# Designing a minibinder against a DapH/DapD/GlmU-related protein

The target is a bacterial DapH/DapD/GlmU-related protein, or possibly one domain of it.

Target sequence: LQASPVIIEDGCFRGSRSIVVEGVIVEKEAVLGANVVLTQSTKIIDVSGDTPVEMKGRVPARSVVIPGSYTKKFNAGEYQVSCALII

Starting binder: MDRSEMKKLIKQFSSNFSDNEIDALLEIADIMKNNPDKSLEDVQEEMAEVVEQPLKKTKLGPELREFFAEFLAKVARKAKKS

Predicted structure:
């Protein structure tokens, strides 16, 4: 068996220390900022439009992605959870 | 959408970036949006111009410094191949 192909389409820019795990698709000409970590479970929040749009596992073409976090509230308190942001 | 509102939304999700860093990131995003029929490589010089001022004048965290430096390096590489 051969090694699996890379699931990063043509023309993408990958910043330093960015990580893309197998199963994640980074579409054509996307820009990944430094320290962006994308797994199949990483929440990707598109904040470029009028309202946030959440997705996982795929970075749409020509998206500019930076590392982010969001506050998740529990009865015991608030915690920061890592995500990726499309701007 | 108002640009000021977008910037505030980004700051909600990205507490590690300063106001000036977010401005620079939005300039890059605008270049992509304003040139939908051009590749990233085709707009590299415009992007280099946008990031050069923040890289010189703004104290950037290491993540954005590396990110912007990589754009400048791509412009230098393209010029060398000419």
């Amino acid at each position: 068996l051969q090694a699996s192909p890379v699931i990063i389409e043509d023309g993408c820019f990958r910043g330093s220390r960015s990580i893309v795990v197998e199963g994640v698709i980074v579409e054509k000409e996307a820009v990944l900022g430094a320290n962006v970590v994308l797994t199949q479970s990483t929440k990707i929040i598109d904040v470029s439009g009028d309202t946030p749009v959440e997705m996982k596992g795929r970075v749409p073409a020509r998206s500019v992605v930076i590392p982010g976090s969001y506050t998740k509230k529990f009865n015991a308190g608030e915690y920061q959870v890592s995500c990726a942001l499309i701007i | 959408m108002d640009r000021s509102e977008m910037k505030k939304l980004i700051k909600q999700f990205s507490s590690n970036f300063s106001d000036n860093e977010i401005d620079a990131l939005l300039e890059i995003a605008d270049i992509m949006k304003n040139n939908p029929d051009k590749s990233l490589e085709d707009v590299q010089e415009e992007m280099a111009e946008v990031v050069e001022q923040p890289l010189k004048k703004t104290k950037l965290g290491p993540e954005l410094r590396e990110f912007f430096a990589e754009f400048l390096a791509k412009v230098a590489r393209k010029a060398k191949k000419s």

Every structure and outcome here is a computational prediction, and none comes from an assay.

Step 1. The binder takes F13K, A29Y and E70V. Its F13 lies against the target's I45, V47, Y70 and L85, A29 meets I87, and E70 hydrogen-bonds to S16. The variant ranks far lower than the start and is dropped. No reliable pose emerges. Putting a charge in a greasy patch is a plausible cause, though the other mutations may contribute.

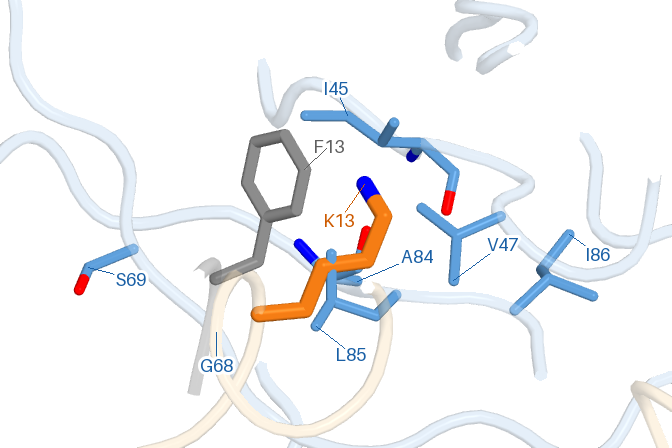
F13K, with the variant overlaid on the earlier pose near target I45, V47 and L85; the old side chain is gray, the new one orange and the target's residues blue. Here and below, any dashes link polar atoms that lie close in one sampled model; the text goes by what most predictions agree on, which may be fewer bonds.

Step 2. L25V shortens a leucine resting on the target's I66, while E66F replaces a glutamate bonded to target S16 and R17. The ranking hardly moves, so the starting design stays. V25 reaches I66 and I87, and the new phenylalanine only grazes R17. The glutamate's salt bridge therefore looks dispensable.

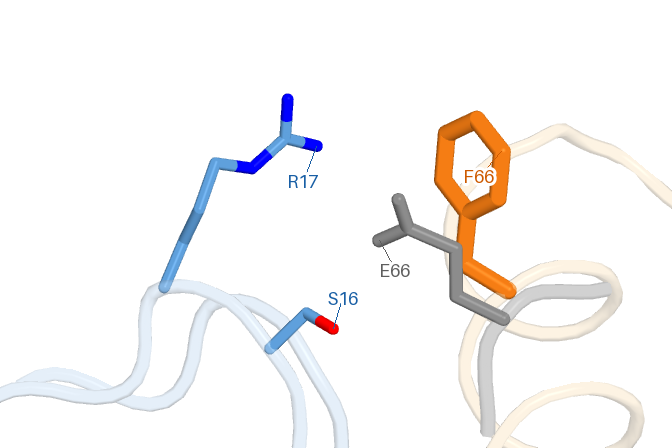
E66F beside target S16 and R17.

Step 3. Next come F17Y, E52D and K74H. Binder F17 contacts the target's I66 and P67, K74 leans on target F13, and E52 has no lasting partner. The combination is predicted to stabilize the complex and becomes the best design so far. Y17 and H74 keep the same partners, while binder L26 gains I87 and F71 replaces L40 against V31. Packing may be better, but no single mutation can take the credit.

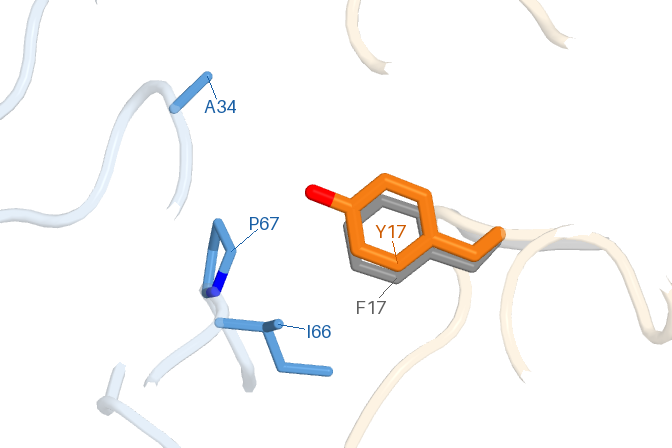
F17Y with target A34, I66 and P67.

Step 4. L26Y and E70W enlarge two binder residues, the first touching target I87 and the second target F13 and S16. This pair ranks far below the best design so far and is discarded. The binder has no dependable placement, perhaps because one or both rings are too bulky to fit.

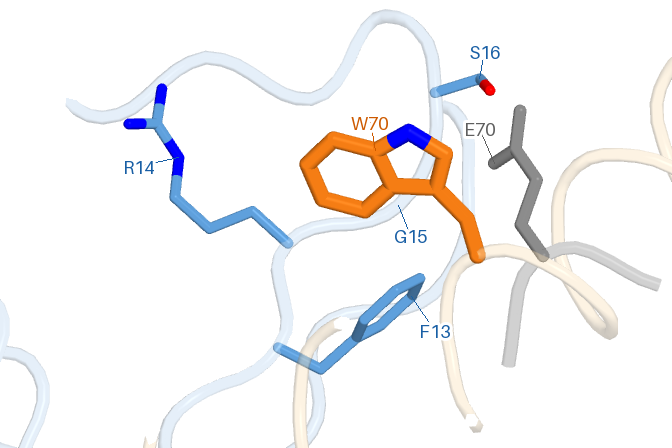
E70W near target F13, G15 and S16.

Step 5. F13Y adds a hydroxyl to the binder ring lying on target I45, V47, Y70 and L85, and E66R reverses the charge paired with target R17. The design ranks higher, and both mutations carry forward. Y13 preserves the packing and a backbone hydrogen bond to S69, whereas R66 holds no steady contact. Binder L9 gains P52, M1 and S14 gain hydrogen bonds to D50 and P67, and E70 releases S16. Better seating around the first helix may outweigh the lost polar contacts.

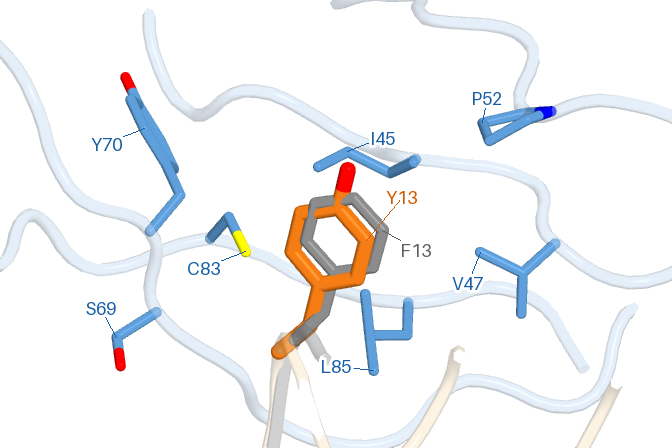
F13Y among target I45, V47, S69, Y70 and L85.

Step 6. The binder's L40, against target E29 and R62, changes through L40Q, and E63H replaces a hydrogen-bond partner of target N35. A less stable complex is predicted, so neither is kept. Q40 bonds to the E29 backbone but leaves R62, and H63 just brushes A34 and N35. The new bond apparently does not repay what is lost.

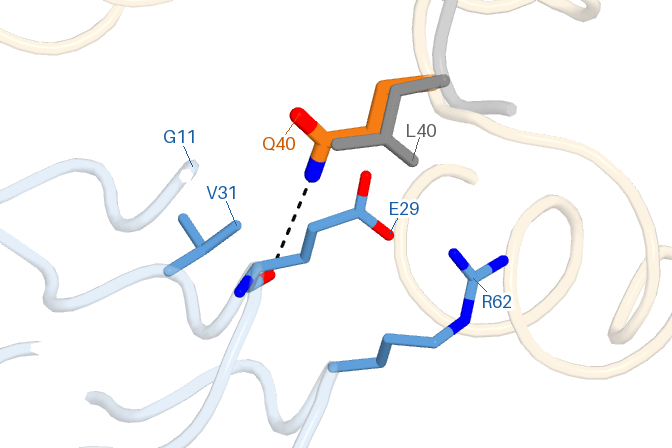
L40Q near target E29, V31 and R62.

Step 7. L9D and L26V alter binder leucines that cover the target's V47 and P52, and its I87, respectively. Together they are predicted to destabilize the complex substantially, and they are set aside. D9 retains only V47, and V26 scarcely reaches I87. A carboxylate is costly to shield from water, and valine is probably too short here.

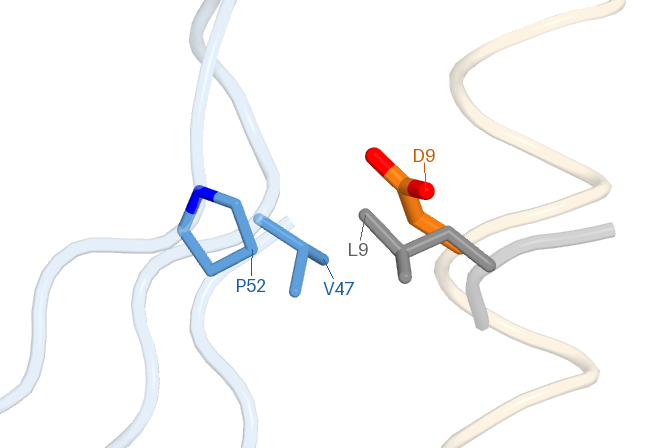
L9D beside target V47 and P52.

Step 8. K33R changes a lysine that skims the target's S48, and A69N changes an alanine with no regular target contact. The rank is essentially level, and the step 5 design stays. R33 hydrogen-bonds to the I87 backbone, while N69 remains unengaged. Exposed hydrogen bonds compete with water, which may explain why this one earns nothing.

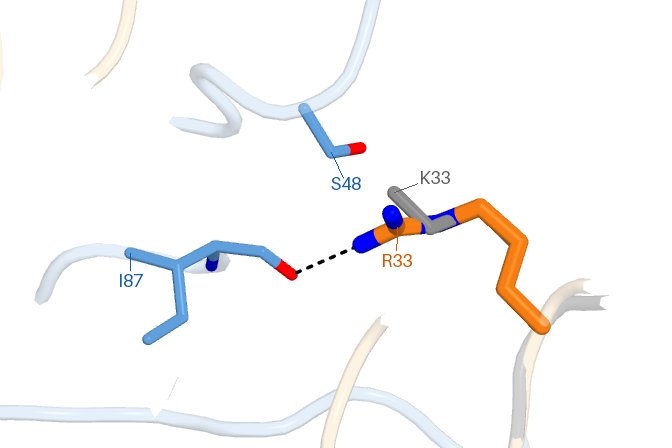
K33R with target S48 and I87.

Step 9. M6F and E63F put rings where the binder has a methionine on target S48 and a glutamate bonded to target N35. The result ranks much lower and is abandoned. F6 spreads over V47, S48 and I87, and F63 sits on A34, but binder M1 loses D50 and L9 loses P52. The rings may displace their neighbors, and the bond to N35 is gone too.

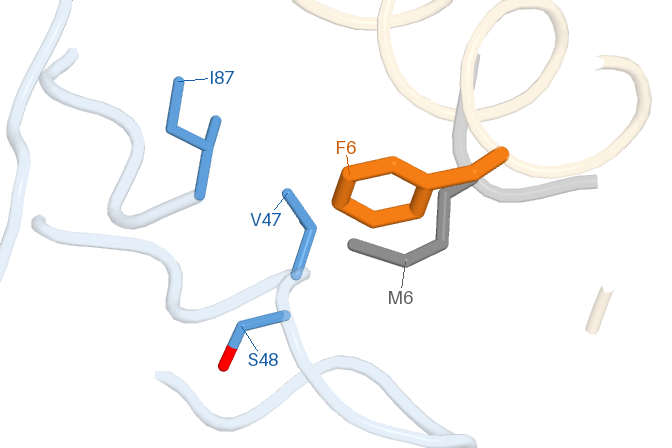
M6F against target V47, S48 and I87.

Step 10. L9D returns, again replacing the leucine on target V47 and P52, now with R66L at a binder position lacking a steady partner. The pair ranks lower and goes no further. D9 makes only glancing contact with V47 and G49, as L66 does with S16. Both aspartate variants lose ground, suggesting that position 9 needs a nonpolar side chain.

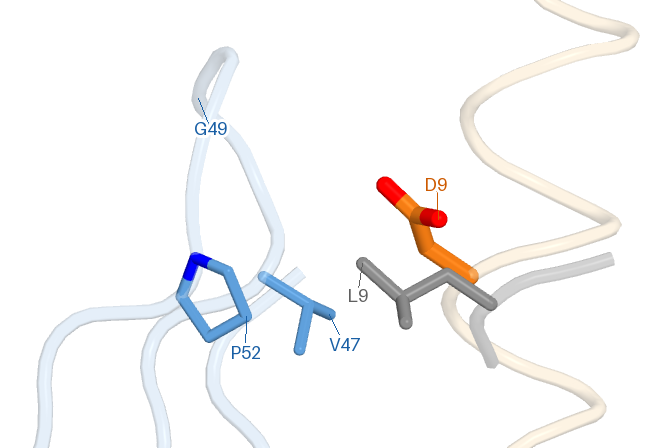
L9D near target V47, G49 and P52.

Step 11. I22L, in the second helix, and S82N, at the binder's tail, change residues with no consistent target contact. They are predicted to stabilize the complex, giving a new best design so far. L22 lightly touches the target's I66, N82 stays clear, and binder M1 loses its bond to D50. These contacts do not explain the gain.

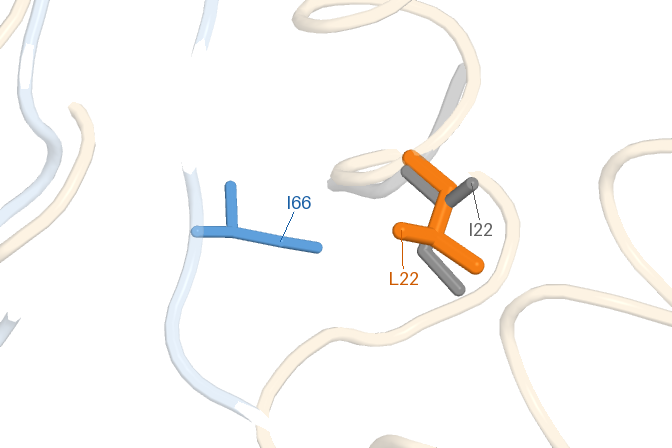
I22L beside target I66.

Step 12. M32E replaces a methionine lying on target V31 and R62, and E63T removes a glutamate now paired with target R17. The rank falls sharply, and the step 11 design stands. E32 forms a salt bridge with R62 but gives up V31, while T63 hardly reaches R17. The new charge pair seems poor compensation for the lost packing and the old salt bridge.

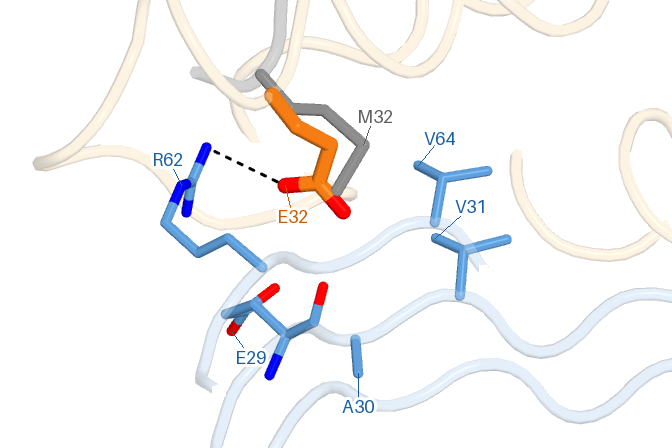
M32E with target E29, V31 and R62.

Step 13. N16M swaps a binder loop residue that grazes target P67, and E70D shortens the side chain on target F13. Predicted stability is about unchanged, and neither is adopted. M16 settles on P67, and D70 still meets F13. Position 70 appears to tolerate a shorter acid.

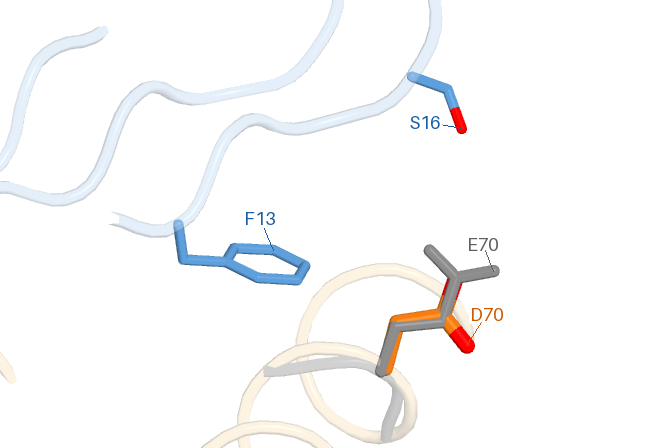
E70D near target F13 and S16.

Step 14. L22A trims the leucine brushing target I66, and A29N enlarges the alanine against target V64. A large destabilization is predicted, and the variant is rejected. A22 loses contact, while N29 touches V64 and bonds to the I87 backbone. Binder Y13 loses I45, Y70 and its bond to S69, so changes in the second helix may unseat the first.

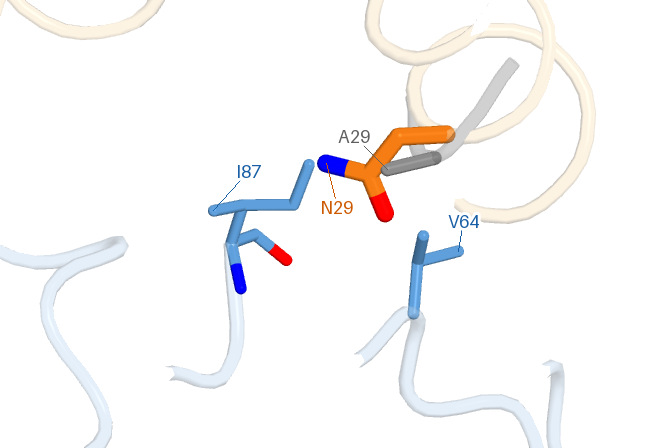
A29N beside target V64 and I87.

Step 15. Y13K, S14H and L40F arrive together. Binder Y13 rests on target I45, Y70 and L85, S14 bonds to the P67 backbone, and L40 meets E29 and R62. This design ranks far lower and is not retained. K13 shifts to P67 and G68, H14 keeps the bond, and F40 loses R62. Lysine's departure from the patch supports a need for a ring at position 13, although it is never tested alone.

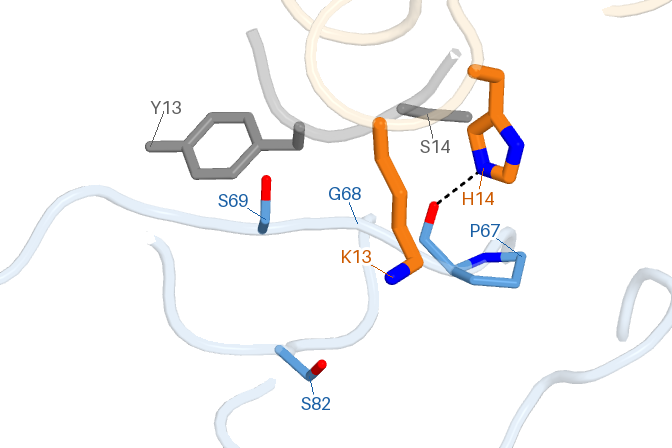
Y13K and S14H near target P67, G68 and S69, with the old binder overlaid on the new pose.

Step 16. L9Y and I10Y replace first-helix residues touching the target's V47 and I87, respectively. They are predicted to destabilize the complex and are left behind. Y9 covers V47 and P52, while Y10 trades I87 for I66 and L85, and binder M32 loses its backbone bond to R62. The extra bulk may shift the binder.

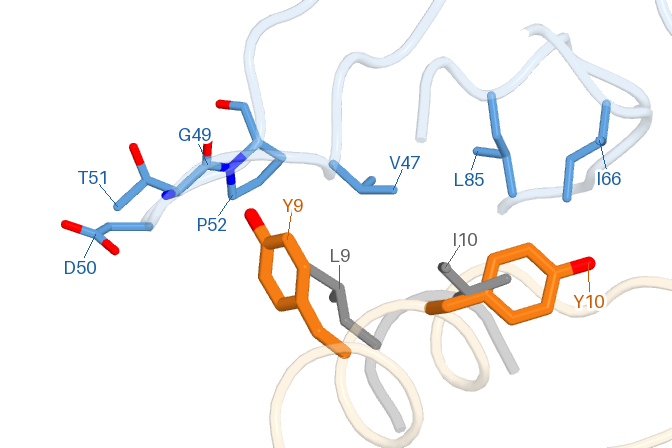
L9Y and I10Y among target V47, P52, I66 and L85.

Step 17. L26H changes the leucine on target I87, and H74K restores lysine where histidine contacts target F13 and the G11 backbone. The variant ranks much lower, leaving the best design so far in place. H26 barely meets I87, while K74 keeps F13 and bonds to C12 instead. Every replacement of L26 comes in a much poorer design, which hints that leucine fits I87 particularly well.

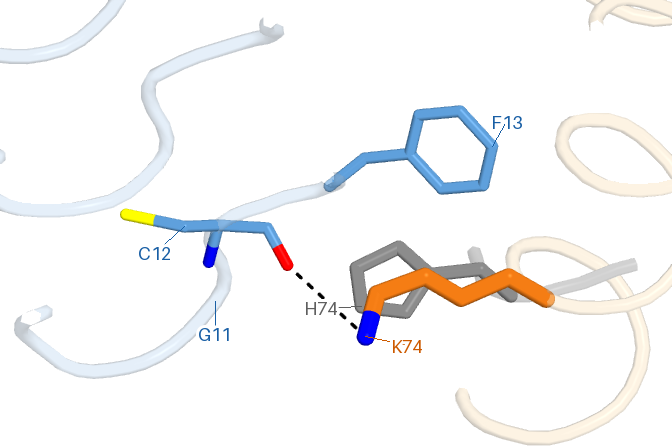
H74K with target G11, C12 and F13.

Step 18. K33A removes a side chain skimming target S48 and I87, and N35F alters a binder loop residue with a backbone bond to target R62. The pair ranks lower and is dropped. A33 loses contact and F35 keeps the bond, but binder M32 leaves V31 and L40 leaves R62. A disturbed loop could account for that looser packing.

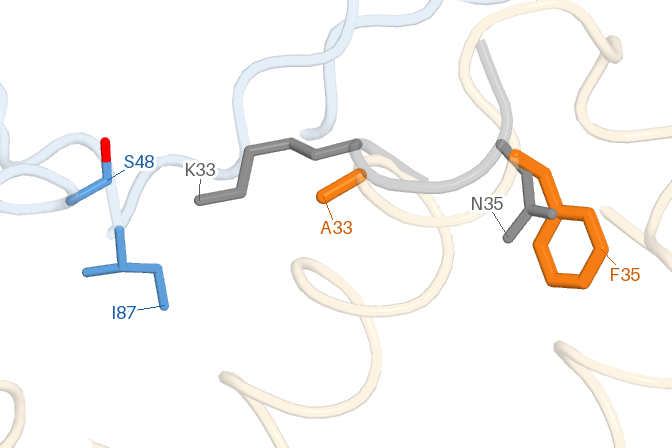
K33A and N35F, shown with target S48 and I87.

The overall best is the step 11 design, carrying F13Y, F17Y, I22L, E52D, E66R, K74H and S82N. It ranks far higher than the start, and its interface is predicted with confidence.

Final binder: MDRSEMKKLIKQYSSNYSDNELDALLEIADIMKNNPDKSLEDVQEEMAEVVDQPLKKTKLGPELRRFFAEFLAHVARKAKKN

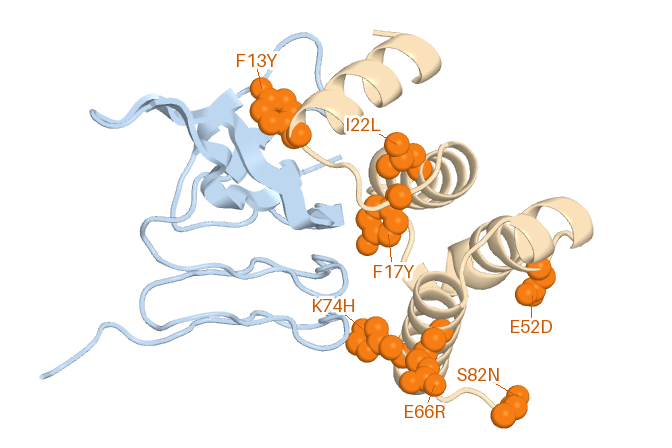
The final complex, with the target pale blue, the binder pale orange and side chains that differ from the start as orange spheres.

The predictions favor a binder that covers the target's nonpolar patches with closely fitting side chains, though mutations made in groups leave each preference an inference. Binder position 13 wants an aromatic ring on target I45, Y70 and L85, with a backbone bond to S69. Around it, the favored design places Y17 on I66, L9 on V47, I10 and L26 on I87, and a small A29 against V64.

Across the rest of the interface, the predictions favor the binder's M32 and L40 around target V31, E29 and R62, and its glutamate at 63 near R17. Binder F67, F71 and H74 gather on target F13, while positions 16 and 66 appear more forgiving. The things to avoid are charge at 9, 13 or 32, added bulk at 6, 10, 26 or 70, and giving up nonpolar packing for a new hydrogen bond or salt bridge.